# Minibinder substitutions against a HicB family antitoxin

The target was a type II toxin-antitoxin system HicB family antitoxin from unclassified Castellaniella.

Target sequence: MSNVLEYKGYLGTVEFSVEDNCLCGKVEFINDLILFEGTSIKEIQQAFRDAIDHYLQSCAARQVPPEHPFKGSFNVRVGRDLHQKAAYEARRRGVALNELIIQALKNEMRASG

Starting binder: PPPPSRRAVVELEVRPGFEVRGFYPAGEPPAAVPRLVDRLARRVAREVPDTDEALAELRRRYQ

Here is the predicted structure of the unmutated complex.
């Protein structure tokens, strides 16, 4: 997926709408539904930033903490076999399992970029 | 200085505690507002179930 925007820790996705002949954006990974649109790359990027700024201002005015989509922790279920292999490899390297997983993710993110 | 009002913003509370916000290009003419609202309503209906009454009211408000 190549149409991802980032601003102040929020992610937005963009798709082309044939029906409406526009770029249609959505803020991802929060419970509220925040939509934005534009007719050019520059315009939809600015619409995304404006939408995030408005959201944050609205939260502040209501004295409600804004949702943050990424806190740096999450749960996964990897299955017994992979768990065992990962634990053994972490021990072999002399690192904690958590540290091994962080390094593996960093490697995967570089390979994907 | 006061924050600039740069966007056409449409806000709708679909249910208690659940809001939908649409942000559109600045400078849209007033005649375009109903079309923008209709486009927002269609996108909301695809994403959120059981919104027909709220969206009908929204469309009526911006005719």
């Amino acid at each position: 997926m190549s149409n991802v925007l980032e601003y102040k820790g929020y992610l937005g996705t963009v798709e082309f709408s044939v029906e409406d002949n526009c770029l249609c954006g959505k803020v991802e990974f929060i419970n509220d539904l925040i939509l934005f649109e534009g007719t050019s790359i520059k315009e939809i990027q600015q619409a995304f930033r404006d939408a995030i700024d408005h959201y944050l201002q609205s939260c502040a005015a209501r004295q409600v903490p804004p949702e943050h989509p990424f806190k740096g922790s999450f749960n996964v279920r990897v299955g017994r076999d992979l768990h065992q292999k990962a634990a053994y490899e972490a021990r072999r390297r002399g690192v904690a399992l958590n540290e091994l997983i962080i390094q593996a993710l960093k490697n995967e993110m570089r390979a994907s970029g | 200085p006061p924050p600039p009002s740069r966007r056409a913003v449409v806000e709708l509370e679909v249910r208690p505690g659940f809001e939908v916000r649409g942000f559109y290009p600045a400078g849209e003419p007033p005649a375009a507002v109903p079309r923008l609202v209709d486009r927002l309503a269609r996108r909301v209906a695809r994403e959120v179930p059981d919104t027909d009454e709220a969206l009908a009211e929204l469309r009526r408000r911006y005719q």

All structures and binding outcomes here were predicted by computation, and none was measured.

## Leu12Phe, Arg21Trp, Phe23Tyr

Binder Arg21 and Phe23 paired with the target's strand through their backbones. Arg21 also salt-bridged target Asp32, Phe23 lay against target Ile34, Phe36, Ala51 and His54, and binder Leu12 had no steady contact. Predicted binding was essentially unchanged, so the starting design remained the incumbent, the best so far. Trp21 lost the bridge but reached target Ser58, and Tyr23 hydrogen-bonded to His54. Gains and losses may have cancelled.

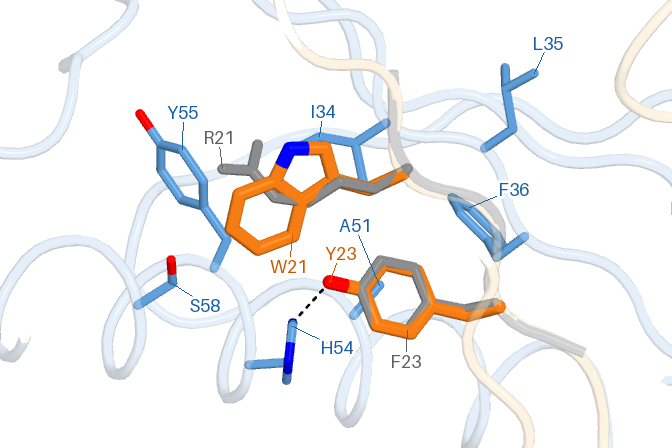
Phe23Tyr and Arg21Trp near target Ile34, Phe36, His54 and Tyr55, with old side chains gray, new ones orange and target residues blue. In every panel, a dashed line is a polar contact in that particular model; the description keeps to bonds found in a majority of the models.

## Phe18Glu, Phe23Trp, Arg42Tyr

Binder Phe18 touched target Asp32, Phe23 sat between the target's strand and helix, and Arg42 bridged target Glu19 and Asp20. The variant scored below the incumbent, and no reliable complex emerged. Tryptophan may have been too bulky, though a new acid near Asp32 or the lost bridges could also be responsible.

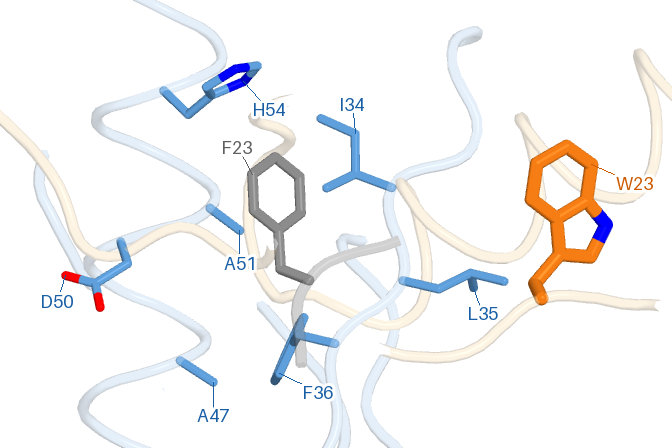
Phe23Trp overlaid on the incumbent's pose, near target Ile34, Phe36 and His54.

## Glu11Thr, Glu19Leu, Phe23Lys

Binder Glu11 hydrogen-bonded to target His54, Glu19 bridged target Arg62, and Phe23 covered target Phe36 and Ala51. Computed binding went down, leaving the placement uncertain. Lysine plausibly put a charge into a largely nonpolar site.

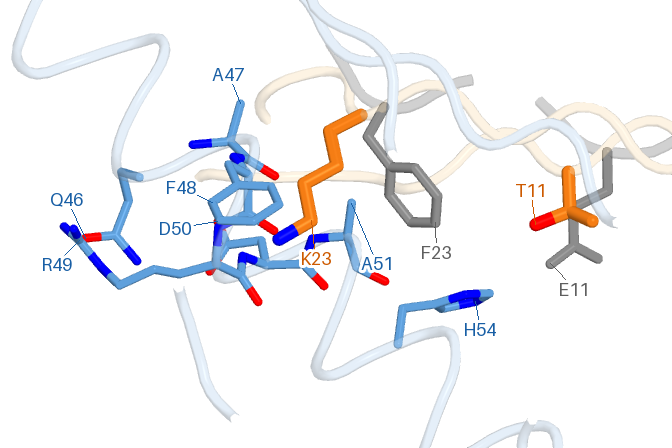
Phe23Lys and Glu11Thr overlaid on the incumbent's pose, near target Asp50, Ala51 and His54.

## Phe18Asp, Arg21Leu, Arg43Glu

Binder Phe18 and Arg21 both contacted target Asp32. Binder Arg43 bridged target Glu37 and hydrogen-bonded to the backbone of target Gly25 and Phe36. The set was computed to be unfavorable and gave no dependable pose. Adding acids and removing arginines probably suited this acidic surface poorly.

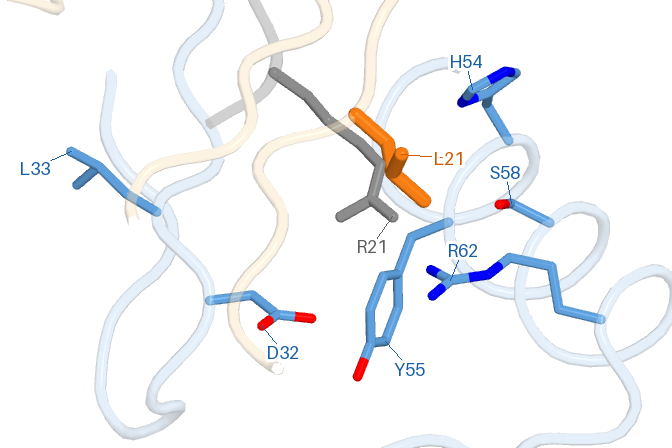
Arg21Leu near target Asp32, Tyr55 and Arg62.

## Tyr24Leu, Arg39Lys, Glu47Arg

Binder Tyr24 and Arg39 contacted target Glu37, and binder Glu47 bridged target Lys26. Predicted binding held about level. Leu24 lost its contact, but Lys39 kept the bridge to Glu37 and Arg47 found target Glu15, suggesting that these charge pairings were adaptable.

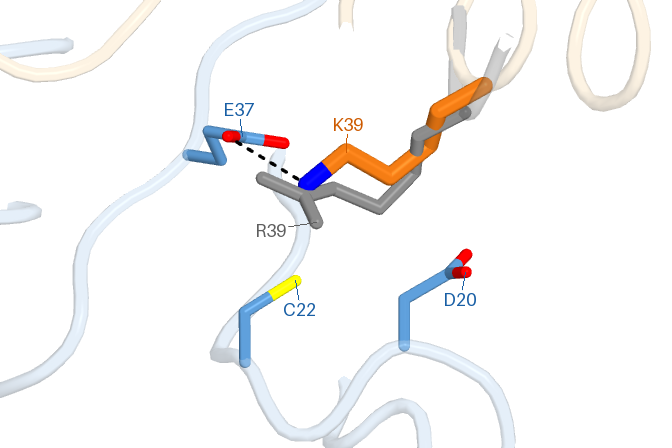
Arg39Lys near target Asp20 and Glu37.

## Arg7Gln, Val20Phe, Arg43Met

Binder Arg7 bridged target Asp50, Val20 rested on target Leu33, and Arg43 bridged target Glu37. Predicted binding was reduced, with no trustworthy placement. Neither glutamine nor methionine can form a salt bridge, and phenylalanine may have crowded Leu33.

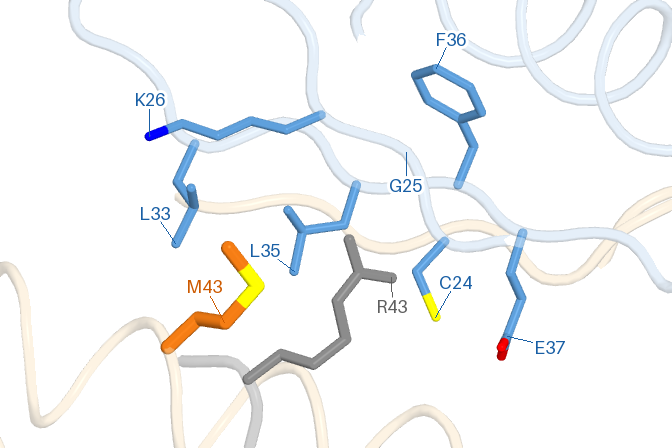
Arg43Met near target Cys24, Gly25, Leu35 and Glu37.

## Glu11Lys, Phe18Leu, Glu19Asp

Binder Glu11, Phe18 and Glu19 contacted target His54, Asp32 and Arg62, respectively. The variant scored about even with the incumbent. None of the replacements held a steady contact, so the original interactions probably contributed little.

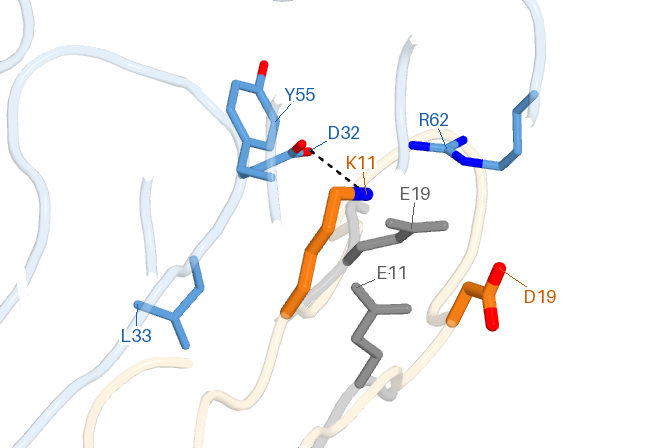
Glu11Lys and Glu19Asp near target Asp32 and Arg62, with the old binder overlaid on the new pose.

## Phe18Arg, Glu19Arg, Val37Leu

Binder Phe18 lay on target Asp32 and Glu19 bridged target Arg62, while binder helix residue Val37 had no regular partner. Computed binding hardly moved. The new arginines hydrogen-bonded to the target's Asn31–Leu33 stretch, perhaps offsetting repulsion from Arg62 and the loss of binder Arg7's salt bridge.

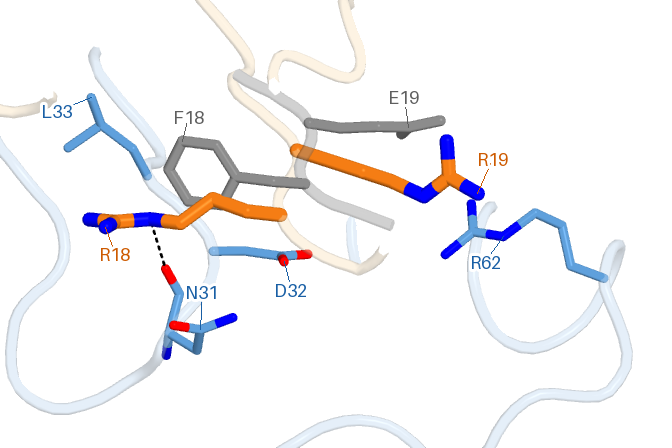
Glu19Arg and Phe18Arg near target Asn31, Asp32, Leu33 and Arg62.

## Val20Gln, Arg39Glu, Arg43His

Binder Val20 touched target Leu33, and both helix arginines bridged target Glu37. This variant scored below the incumbent and could not be docked with confidence. Glu39 would face target Asp20 and Glu37, likely turning attraction into repulsion, and histidine lacks arginine's reach.

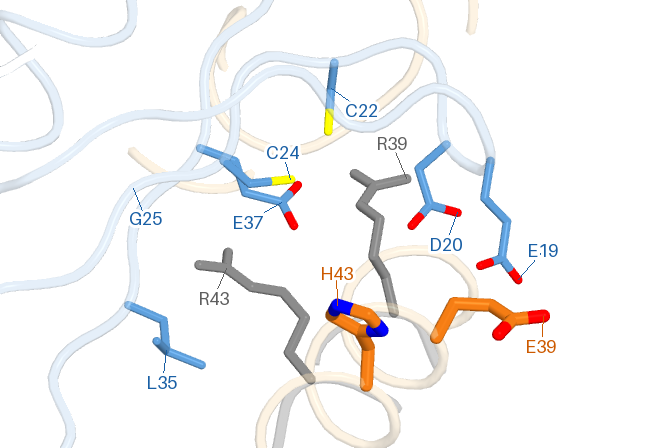
Arg43His and Arg39Glu overlaid on the incumbent's pose, near target Asp20, Cys24 and Glu37.

## Val20Arg, Phe23His, Leu40Met

Binder Val20 met target Leu33, Phe23 met target Ile34 and Phe36, and Leu40 grazed target Leu35. Predicted binding was reduced and the pose was doubtful. More polar residues at binder positions 20 and 23 may have weakened the hydrophobic packing along the strand.

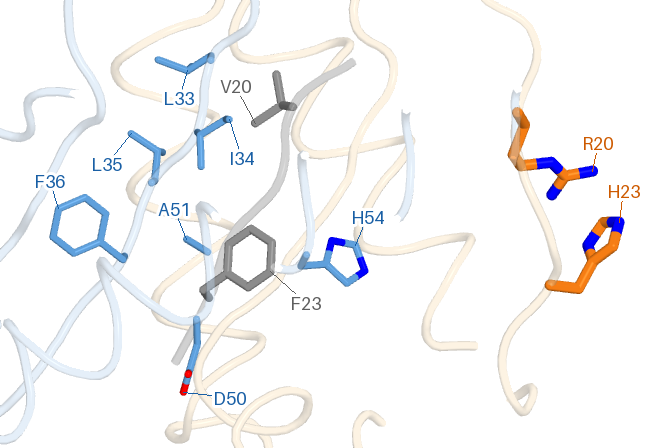
Phe23His and Val20Arg overlaid on the incumbent's pose, near target Leu33, Ile34 and Phe36.

## Glu11Arg, Phe18Met, Glu19Asp

Binder Glu11 bonded to target His54, Phe18 touched target Asp32, and Glu19 paired with target Arg62. Predicted binding was much the same. Arg11 and Met18 only brushed the target, while Asp19 gained backbone pairing with target Leu33 but sat near the like-charged Asp32. This edge again seemed permissive.

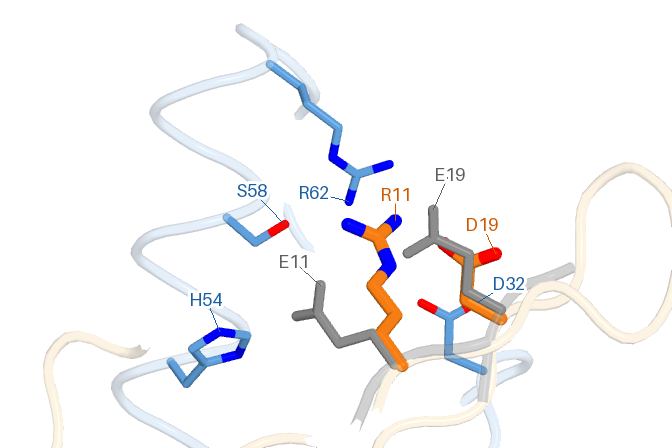
Glu19Asp and Glu11Arg near target Asp32, Ser58 and Arg62.

## Pro1Arg, Phe23Tyr, Glu28Gln

Binder loop residues Pro1 and Glu28 had no steady contacts, while Phe23 lay against target Ile34, Phe36, Ala51 and His54. Predicted binding improved greatly, and this variant became the incumbent.

Tyr23 kept the packing and hydrogen-bonded to His54 as binder Glu11 let go of it. Binder Pro3 settled against target His54, Gln57 and Ser58, and binder Arg21 lost its salt bridge. Arg1 and Gln28 made no lasting contact, but the added positive charge may have suited the acidic target. Tyr23 cannot take sole credit, since it made the same bond in the first variant without a net gain.

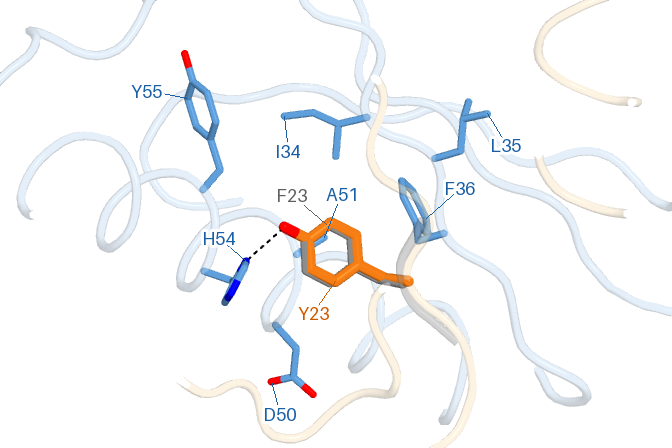
Phe23Tyr near target Ile34, Phe36, Ala51 and His54.

## Glu11His, Arg21Trp, Glu47Gln

Binder Glu11 now only skimmed target His54, Arg21 sat near the like-charged target Arg62, and Glu47 bridged target Lys26. Computed binding went up, and all three substitutions were carried forward.

Trp21 spread over target Ile34, His54, Tyr55 and Ser58, Gln47 hydrogen-bonded to Lys26, and His11 grazed Arg62. Binder Glu19 gained backbone pairing with target Leu33. Unlike in the first variant, Arg21 had no salt bridge to lose, which may explain why trading repulsion for aromatic packing accompanied a gain here.

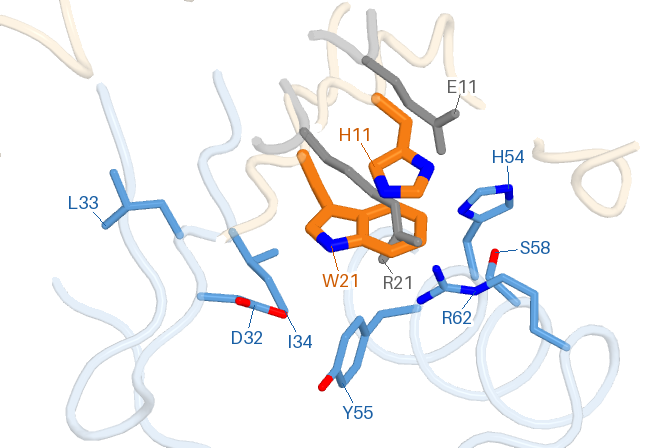
Arg21Trp and Glu11His near target Ile34, Tyr55, Ser58 and Arg62.

## Leu12Phe, Gly22Val, Val33Leu

Binder Gly22 made only slight contact with target Leu35, and binder Leu12 and Val33 had no steady partners. The variant scored above the incumbent and replaced it.

Val22 packed against Leu35, and valine also favors a strand more than glycine does. Binder Arg7 and Tyr23 gained hydrogen bonds to the backbone of target Glu43 and Tyr55, respectively, while binder Pro3 lost its contacts. The other two substitutions stayed off the interface, though they may have helped the fold.

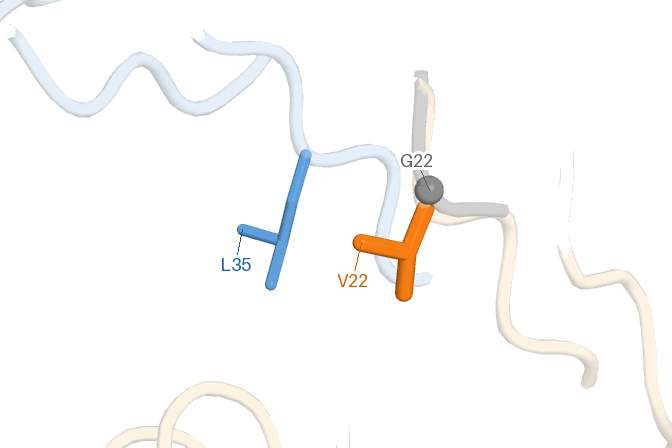
Gly22Val beside target Leu35.

## Phe18Tyr, Arg43Lys, Gln47Phe

Binder Phe18 covered target Asn31 to Leu33, Arg43 held target Gly25, Phe36 and Glu37, and Gln47 bonded to target Lys26. Computed binding dropped sharply. Lys43 turned to target Asp20, giving up the backbone bonds and the Glu37 bridge. Phe47 packed without a hydrogen bond, and Tyr18 left Leu33. Charge alone apparently could not replace arginine's branched hydrogen-bonding group.

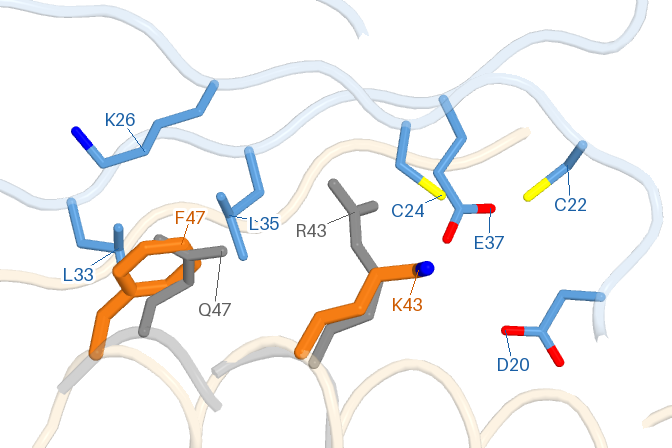
Arg43Lys and Gln47Phe near target Asp20, Lys26, Leu35 and Glu37.

## Pro4Val, Tyr23Met, Val44Thr

Binder Pro4 had no steady contact, Tyr23 bonded to target His54 and Tyr55, and Val44 brushed target Leu33 and Leu35. The set was computed to be strongly unfavorable. Met23 kept backbone pairing but lost those bonds and the packing on target Ile34. The pose shifted, and binder Arg43 left target Cys24 and Gly25. The ring may have been needed to seat the binder.

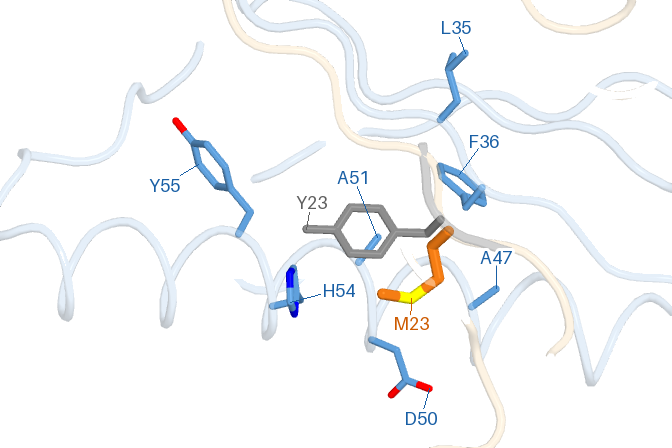
Tyr23Met near target Phe36, Asp50, Ala51 and His54.

## Trp21Phe, Tyr23Asp, Arg39Tyr

Binder Trp21 and Tyr23 both packed against target Ile34 and the adjacent helix, while Arg39 bridged target Asp20 and Glu37. The variant scored far below the incumbent, without a credible pose. An aspartate in the nonpolar site near target Asp50 was a likely liability, alongside the smaller ring and lost bridges.

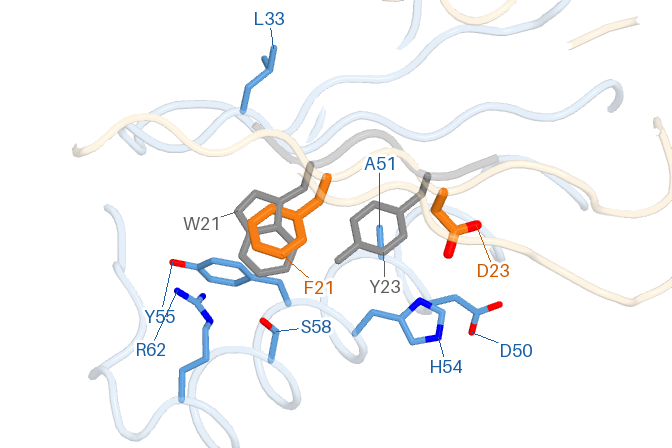
Trp21Phe and Tyr23Asp near target Asp50, His54 and Tyr55.

## Arg7Met, Tyr24Phe, Arg39Tyr

Binder Arg7 bridged target Glu43 and Asp50, Tyr24 grazed target Glu37, and Arg39 bridged target Asp20 and Glu37. Predicted binding was greatly reduced. Met7 merely touched Asp50, Phe24 rested on Glu37, and Tyr39 hydrogen-bonded to Glu37. Neutral contacts seemed poor replacements for the salt bridges, even though binder Arg6 picked up Asp50.

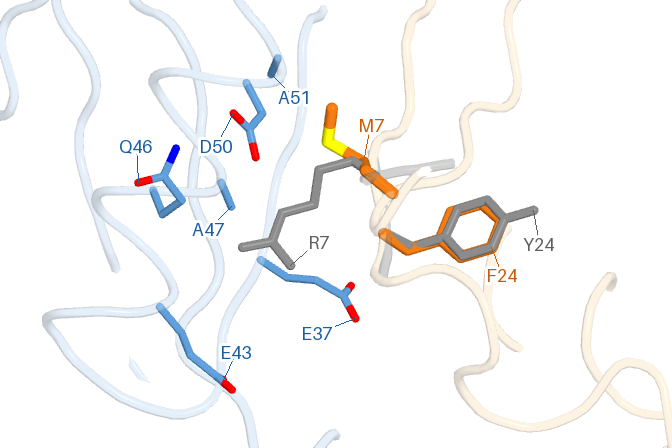
Arg7Met and Tyr24Phe near target Glu37, Glu43 and Asp50.

## Tyr23Val, Arg43Phe, Arg46Asn

Binder Tyr23 lay between target Phe36 and His54, Arg43 bridged target Glu37, and Arg46 bridged target Glu19 and Asp20. Computed binding fell steeply, and the complex was no longer confidently placed. Valine probably underfilled the aromatic site, and neither of the other replacements could pair charges with the target's acids.

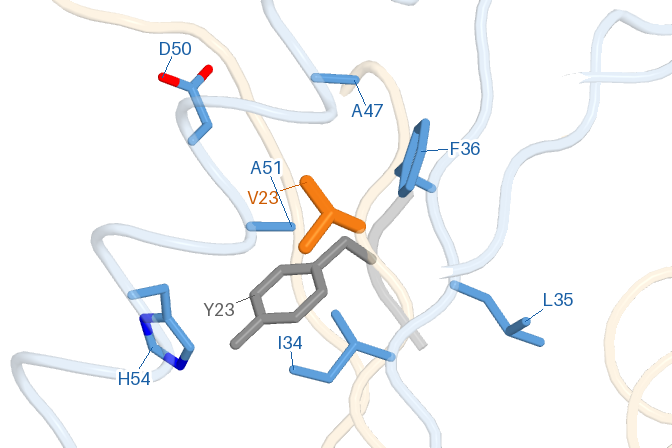
Tyr23Val near target Ile34, Phe36, Ala51 and His54.

## Final design

The overall best was the variant that added Leu12Phe, Gly22Val and Val33Leu. It also carried Pro1Arg, Glu11His, Arg21Trp, Phe23Tyr, Glu28Gln and Glu47Gln. Its predicted binding was far above that of the starting design, and its modelled interface was confident.

Final binder: RPPPSRRAVVHFEVRPGFEVWVYYPAGQPPAALPRLVDRLARRVARQVPDTDEALAELRRRYQ

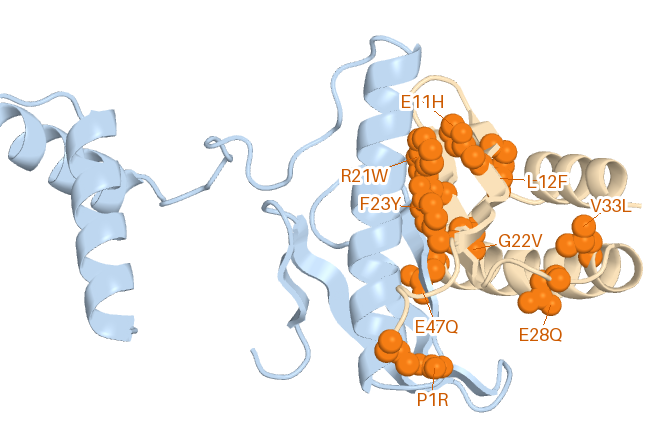
The final complex, with the target pale blue, the binder pale orange and side chains that differ from the start shown as orange spheres.

## What the predictions favor

Substitutions always came in groups, so these preferences are inferences. The predictions favored a binder strand, positions 19 to 23, pairing with the backbone of target Leu33 and Leu35. Valines at binder positions 20 and 22 covered those leucines, and tryptophan at 21 lay against target Ile34, Tyr55 and Ser58. Binder position 23 suited phenylalanine or tyrosine, with tyrosine adding a bond to target His54.

Positive charge was favored around that strand. Binder Arg7 faced target Glu43 and Asp50, and binder Arg39, Arg42, Arg43 and Arg46 faced target Glu19, Asp20 and Glu37. Lysine was tolerated at binder position 39, and positions 11, 18 and 19 accepted several kinds of side chain.

The predictions argued against neutralizing or reversing those charges, and against large or polar residues at binder position 20. Every variant that replaced binder Arg43, or put anything but phenylalanine or tyrosine at position 23, had reduced predicted binding.